User: How does this nanobody sit on its target, a winged helix family transcriptional regulator from Clostridia?

Target: MRLYVYKLVTTFLYNGVKEVNIVAENKVELGGVLVDFSARRVFVGGEEIRLMPQEFNLLMVLIKYHDCALSREKLLQLAWGYTYAGDTRTVDVHIQKLRQKLGLEKTIQTVFKLGYRLNADI

Starting nanobody: EVQLVESGGGLVQPGGSLRLSCAASGVTEEIVITGWFRQAPGKGREFVATHQTIFGFERTNYADSVKGRFTISRDNAGNSVYLQMNSLRAEDTAVYYCLFELLGRDSEELFKDYWGQGTQVTVSS

Modelled complex:
């Protein structure tokens, strides 16, 4: 996984010359996928891929806690933002969509009996 | 050592308002989630509200029973979380507990939960 700190470079690429302070990372690149957190946009090979809001939220959680196995219950809490007593299969559906839409079938790993992990080492 | 100090509970009439506060000290790790839970006599602890920030974006979530009446907020300059409770009802009577879930430094435990001692909220005529 490659993290881009774009403050200075992004300002030059989009808005011309501007002095900016270093802030938190706004973009990450992994497995040929570029994720722009501030714009909530995702690109594969330079082409934008549309994600549903909850697909994007789940992706953000997986990226933030990369290489850690997260339970379906924890993923619901972190990505949906509440203690949900309902169906954890919602997580499975969204994981499948992320894998298919972004080509991350090997990057997002099912961890048997535990949940899911985003492997940053591809 | 992480310590949580809750305040703001008390006795109030139906329709009244209270503001709960929870101040954390000794926090050296990233705060993942803050929130409020409550426990009425003879019942289990139930979710009330949570607040989280991920890559700088804030998200809040509420139990259906409190939506529109309660507001969770956090003081980003300090390690405090608040619960503004409006239009209080008898069913809101409970001990309210704040939750801070921190990112663990220990590689074996990624998330650690810290709970306050609780503050009593009583809604009665």
């Amino acid at each position: 996984m490659r993290l881009y700190v774009y403050k200075l470079v992004t300002t030059f690429l989009y808005n011309g010359v501007k002095e900016v302070n270093i802030v938190a990372e706004n973009k990450v690149e992994l497995g040929g996928v570029l994720v722009d957190f501030s714009a909530r946009r995702v690109f594969v090979g330079g082409e934008e891929i549309r994600l549903m809001p909850q697909e994007f939220n789940l992706l953000m959680v997986l990226i933030k806690y990369h290489d850690c196995a997260l339970s379906r219950e924890k993923l619901l809490q972190l990505a949906w933002g509440y203690t949900y007593a309902g169906d954890t299969r919602t997580v499975d559906v969204h994981i499948q969509k992320l894998r298919q839409k972004l080509g991350l079938e090997k990057t997002i790993q099912t961890v048997f009996k535990l949940g899911y992990r985003l492997n940053a080492d591809i | 050592e992480v310590q949580l100090v809750e305040s703001g509970g008390g006795l109030v009439q139906p329709g009244g308002s209270l503001r709960l506060s929870c101040a954390a000290s000794g926090v050296t790790e990233e705060i993942v989630i803050t929130g409020w839970f409550r426990q009425a006599p003879g019942k289990g602890r139930e979710f009330v509200a949570t607040h989280q920030t991920i890559f700088g974006f804030e998200r809040t979530n509420y139990a259906d029973s409190v939506k529109g009446r309660f507001t969770i907020s956090r003081d980003n300059a300090g390690n405090s979380v608040y619960l503004q409770m409006n239009s209080l009802r008898a069913e809101d009577t409970a001990v309210y507990y704040c939750l801070f879930e921190l990112l663990g430094r220990d590689s074996e435990e990624l998330f650690k939960d810290y709970w306050g001692q609780g503050t009593q909220v009583t809604v009665s005529s």

Model: With each chain numbered sequentially, CDR2 covers target Phe37, Met60 and Ile63, while CDR3 lies against target Tyr65, Cys68 and Leu70. Binder Glu30 and Glu101 form salt bridges with target Lys64 and Lys74, respectively. All structures and binding effects here are computed predictions, not measurements. Each mutant builds on the working design, the best so far.

User: What do Thr50→Ile and Phe55→Val do in CDR2?

Model: Thr50 grazes target Tyr82, and Phe55 nestles among target Phe37, Met60, Ile63 and Lys64. The pair is predicted to weaken binding. No reliable pose emerges, though valine may be too small for that hydrophobic patch.

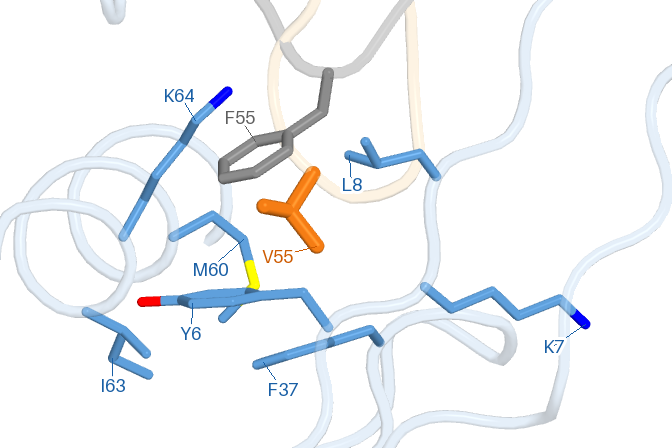
Phe55→Val near target Phe37, Met60, Ile63 and Lys64, with the old side chain gray, the new orange and the target blue. Each close-up shows one of several predicted models, with close polar atoms joined by dashes; the text follows the consensus of the predictions, so the two can differ.

User: And Phe57→Tyr with Ser107→Ala?

Model: Phe57 in CDR2 rests on target Phe37 and Ser38; Ser107 in CDR3 has no stable partner. Predicted binding is about the same, so neither mutation is kept. Ala107 stays free, and Tyr57 shifts to target Arg40 and Met60, perhaps an even trade.

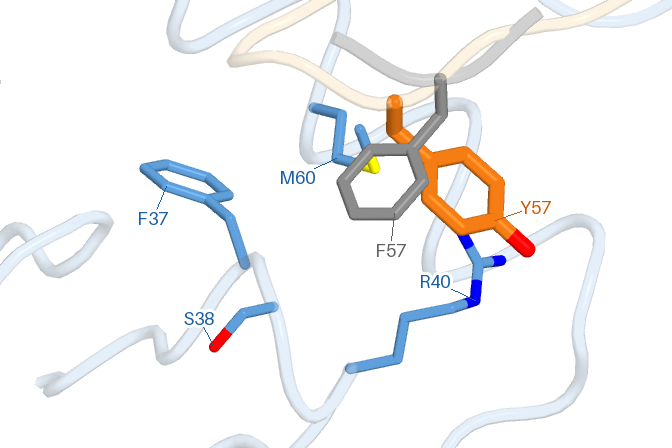
Phe57→Tyr with target Phe37, Ser38, Arg40 and Met60.

User: What about Phe55→Met with Leu103→Asn?

Model: Phe55 occupies the hydrophobic patch, and Leu103 in CDR3 leans on target Tyr65. This mutant is predicted to impair binding. Met55 misses target Ile63 and Asn103 only brushes Tyr65, so packing probably suffers in both loops.

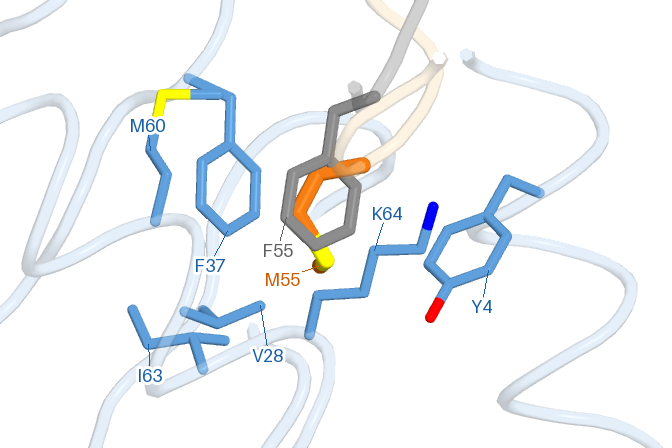
Phe55→Met with target Phe37, Met60, Ile63 and Lys64.

User: Thr53→Arg and Phe111→Asn?

Model: Thr53 in CDR2 skims target Lys64, while Phe111 in CDR3 sits against target Tyr65, Leu70 and Lys74. Together they are predicted to weaken binding greatly. The nanobody's placement becomes uncertain, plausibly because the ring served as an anchor.

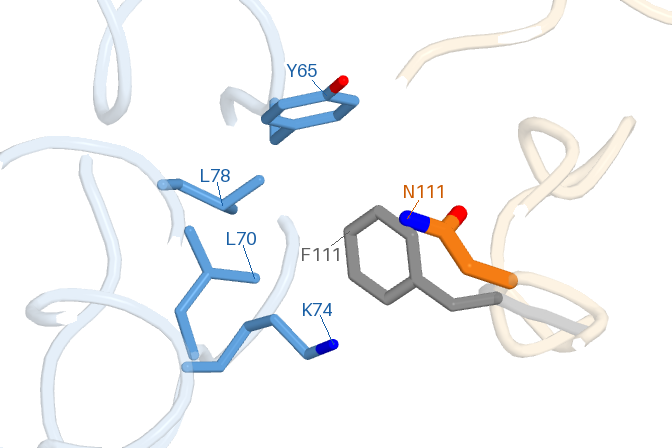
Phe111→Asn, overlaid on the earlier pose, with target Tyr65, Leu70, Lys74 and Leu78.

User: How about Ile33→Lys with Phe111→Ser?

Model: Ile33 in CDR1 touches target Gln77 and Leu78, and Phe111 covers the site around target Leu70. The mutations are predicted to impair binding severely. There is no dependable pose; burying a charge or losing the ring could be responsible.

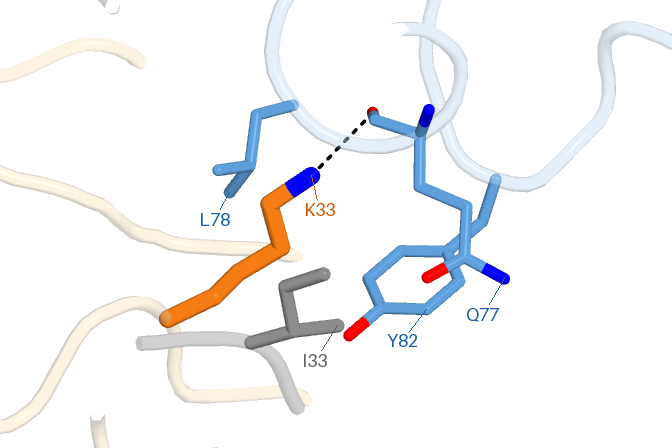
Ile33→Lys with target Gln77, Leu78 and Tyr82.

User: And Gln52→His with Phe111→Gln?

Model: Gln52 in CDR2 hydrogen-bonds to the backbone of target Leu78, and Phe111 sits as before. This pair is predicted to weaken binding sharply, leaving the pose unresolved. Polar replacements for Phe111 are a common thread, although none is tested alone.

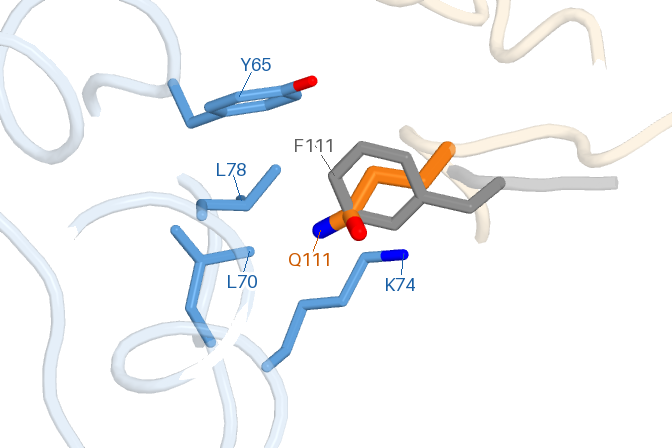
Phe111→Gln with target Tyr65, Leu70, Lys74 and Leu78.

User: What does Arg59→Asn do alone?

Model: Arg59 in CDR2 hydrogen-bonds to the target backbone at Leu78 and Ala79. The mutation is predicted to leave binding much as it is, and is not kept. Asn59 merely grazes Leu78, suggesting those bonds are dispensable.

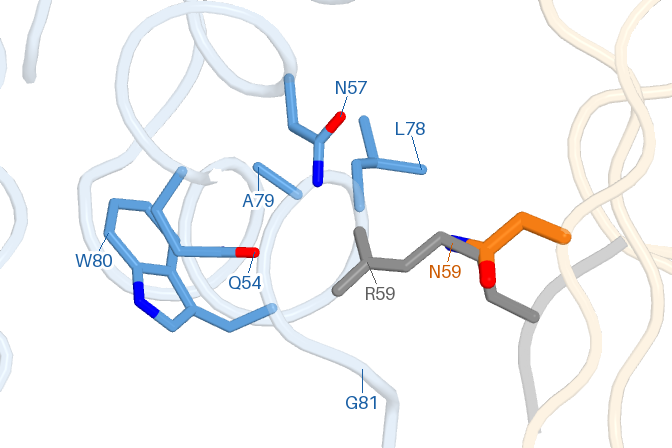
Arg59→Asn with target Asn57, Leu78 and Ala79.

User: Phe55→Asp with Phe57→Gln?

Model: Both rings lie against target Phe37. Replacing them is predicted to impair binding. The nanobody docks differently, with Asp55 against target Lys74 and Gln57 hydrogen-bonded to the backbone of target Ala69. These polar side chains probably suit the original patch poorly.

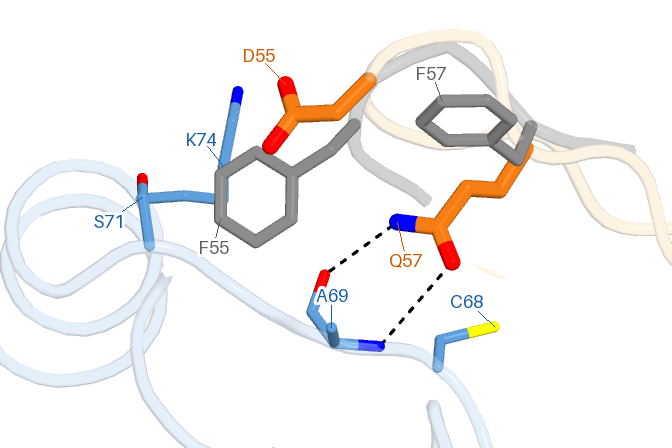
Phe55→Asp and Phe57→Gln near target Ala69 and Lys74, with the old binder overlaid on the new pose.

User: What about Glu30→Phe and Arg59→Glu?

Model: Glu30 in CDR1 pairs with target Lys64, and Arg59 reaches the target backbone. The mutant is predicted to weaken binding greatly and has no trustworthy pose. It removes a salt bridge and may put negative charge near backbone carbonyls; either could matter.

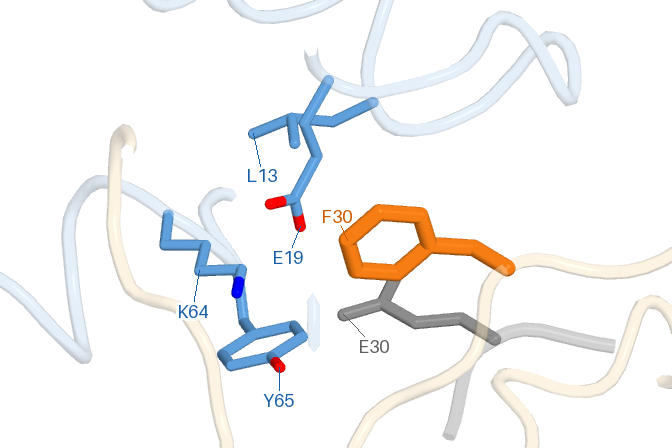
Glu30→Phe with target Lys64 and Tyr65.

User: And Leu103→Phe with Leu110→Asn?

Model: These CDR3 leucines touch target Tyr65 and Cys68, respectively. The pair is predicted to strengthen binding and enters the working design. Phe103 spans both target residues, while Asn110 only skims Cys68. Binder Leu99 now meets target Tyr82, and binder Arg105 hydrogen-bonds to the target backbone at Lys64 and His66. The broader ring may seat the loop better, though neither mutation is isolated.

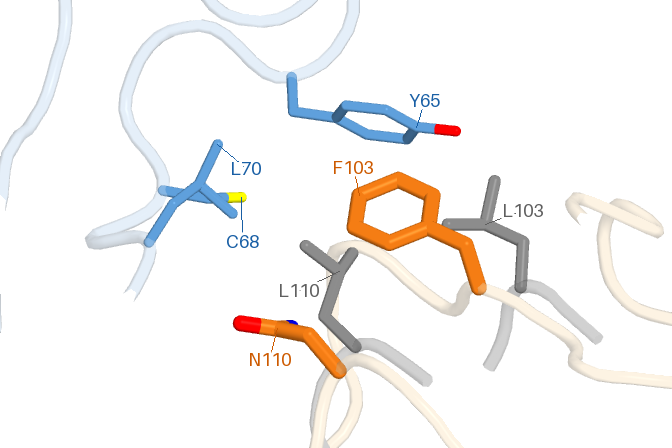
Leu103→Phe and Leu110→Asn with target Tyr65, Cys68 and Leu70.

User: What does Phe57→Tyr do by itself?

Model: Phe57 still rests on target Phe37 and Ser38. Binding is predicted to stay about level, so phenylalanine remains. Tyr57 again moves to target Arg40 and Met60, apparently an equivalent position.

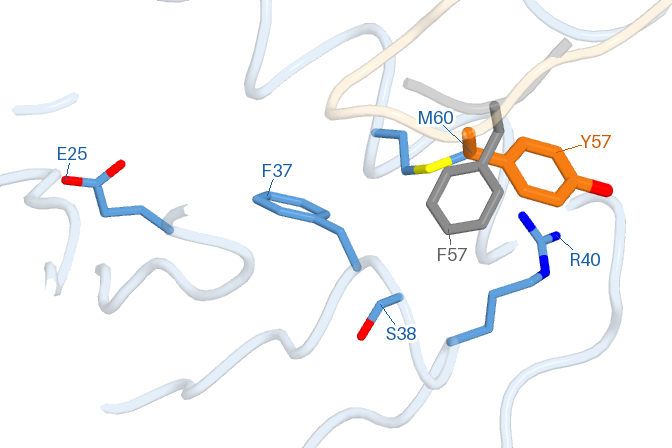
Phe57→Tyr among target Phe37, Ser38, Arg40 and Met60.

User: And Val32→Ala?

Model: Val32 in CDR1 contacts target Tyr65. Trimming it is predicted to improve binding, so Ala32 is carried forward. It scarcely reaches Tyr65, and binder Ile54 and Leu99 lose touch with target Val61 and Tyr82, respectively. The contacts do not explain the gain.

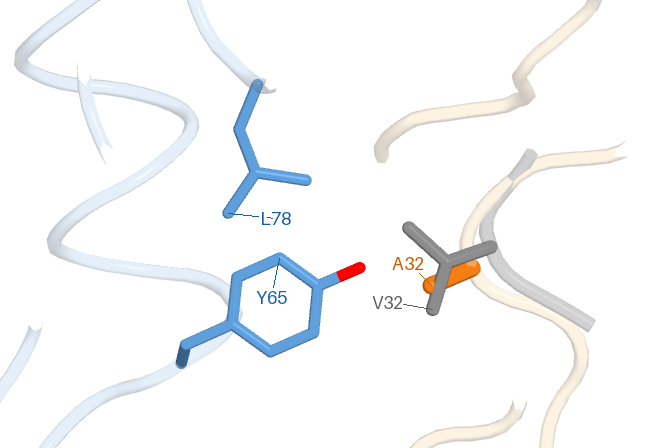
Val32→Ala with target Tyr65 and Leu78.

User: How about Arg59→His with Phe103→Asp?

Model: Arg59 now touches target Asn57 and Ala79 and bonds to the Leu78 backbone; Phe103 covers target Tyr65 and Cys68. The mutant is predicted to impair binding severely. His59 just grazes target Met60, Asp103 has no lasting contact, and binder Arg105 lets go of target His66. Since position 59 tolerated asparagine, Asp103 is the likelier cause.

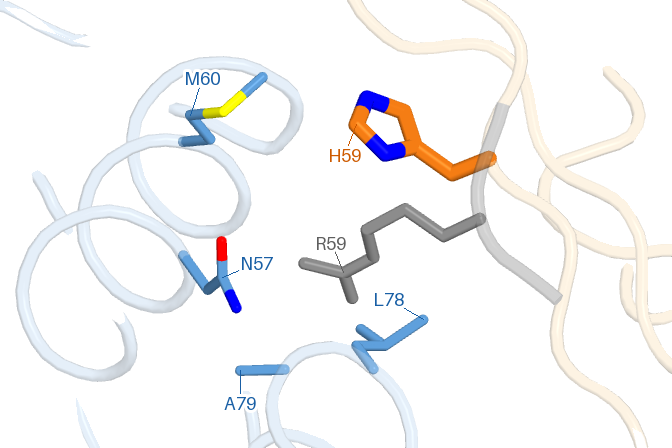
Arg59→His with target Asn57, Met60, Leu78 and Ala79.

User: What of Phe57→Tyr and Ser107→Ala on this working design?

Model: Phe57 lies on target Phe37 and Ser38, and Ser107 remains unengaged. Predicted binding hardly changes, and neither is kept. Tyr57 retains both contacts and hydrogen-bonds to target Asn26, perhaps only replacing a bond to water. Ala107 finds no partner.

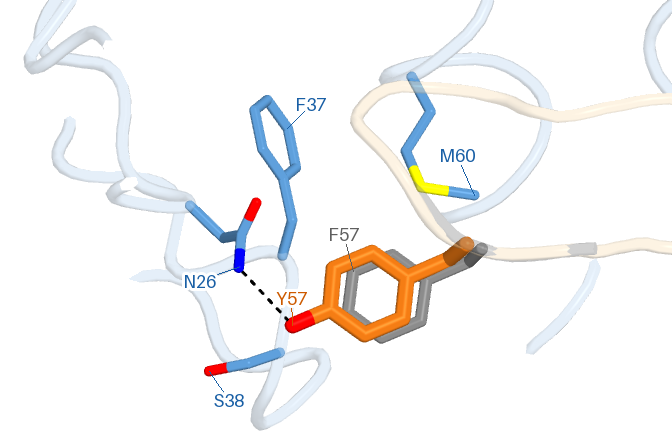
Phe57→Tyr with target Asn26, Phe37 and Ser38.

User: Glu101→Leu and Glu109→Asp, in CDR3?

Model: Glu101 forms the salt bridge with target Lys74, while Glu109 has no consistent contact. The mutations are predicted to strengthen binding, and both join the working design. Leu101 lightly touches target Lys74 and Leu78, and Asp109 stays free. Binder Thr50 gains a hydrogen bond to the backbone of target Gly81, and binder Phe57 and Asn61 reach target Asn26 and Thr83, respectively. Binder Thr53 loses its backbone bond to target Lys64. Giving up the salt bridge may let the nanobody settle more favorably.

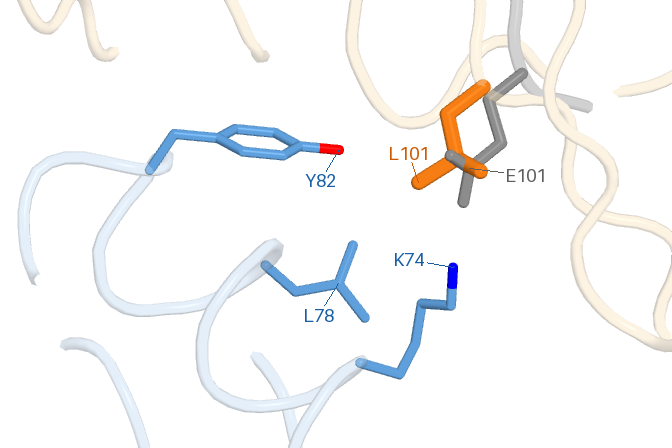
Glu101→Leu with target Lys74, Leu78 and Tyr82.

User: And Phe57→Tyr with Leu101→Arg?

Model: Phe57 contacts target Asn26, Phe37 and Ser38, and Leu101 brushes target Lys74 and Leu78. This combination is predicted to weaken binding greatly. Tyr57 turns to target Arg40 and Met60, and Arg101 hydrogen-bonds to target Gln77. On the binder, Thr53 regains its bond, but Thr50, Asn61 and Asn110 lose contacts. Tyr57 was neutral before, which points to Arg101, possibly repelled by Lys74.

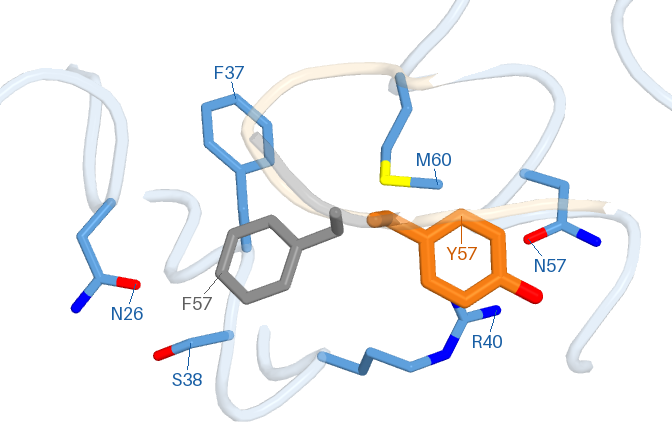
Phe57→Tyr with target Asn26, Phe37, Ser38, Arg40 and Met60.

User: What about Ile33→Lys with Phe111→Tyr?

Model: Ile33 now lies against target Leu78 and Tyr82, and Phe111 against target Tyr65, Leu70, Lys74 and Leu78. The pair is predicted to impair binding severely, with no reliable placement. Either the charge or the added hydroxyl may be hard to bury.

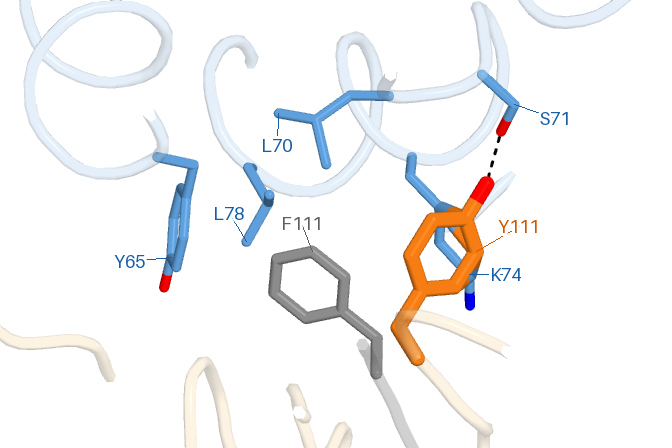
Phe111→Tyr with target Tyr65, Leu70, Lys74 and Leu78.

User: Which design is best overall, and what does this target want?

Model: The best carries Val32→Ala, Glu101→Leu, Leu103→Phe, Glu109→Asp and Leu110→Asn. Together these are predicted to strengthen binding greatly over the start, with a confidently modelled interface.

Its sequence: EVQLVESGGGLVQPGGSLRLSCAASGVTEEIAITGWFRQAPGKGREFVATHQTIFGFERTNYADSVKGRFTISRDNAGNSVYLQMNSLRAEDTAVYYCLFLLFGRDSEDNFKDYWGQGTQVTVSS

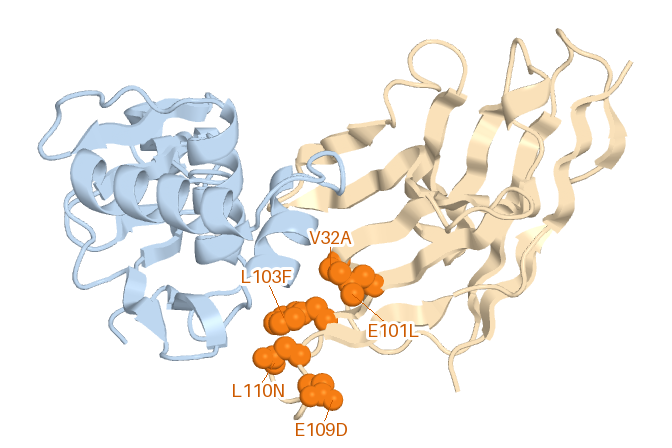
The final complex, with the target pale blue, the binder pale orange and the mutated side chains as orange spheres.

The predictions favor phenylalanine at binder position 55, against target Phe37, Ile63 and Lys64; at 103, across target Tyr65 and Cys68; and at 111, among target Tyr65, Leu70, Lys74 and Leu78. Binder Ile33, Phe37, Phe47 and Leu99 surround target Tyr82. Polar support comes from binder Glu30, paired with target Lys64, and from binder Thr50, Gln52, Arg59 and Arg105, which bond to the target backbone.

On the binder, they also favor a small alanine at 32 and, alongside Asp109, leucine at 101. Position 57 accepts phenylalanine or tyrosine, and 59 tolerates asparagine. They argue against smaller or polar replacements at 55, 103 and 111, and against positive charge at 33 or 101, though these warnings all rest on paired mutations.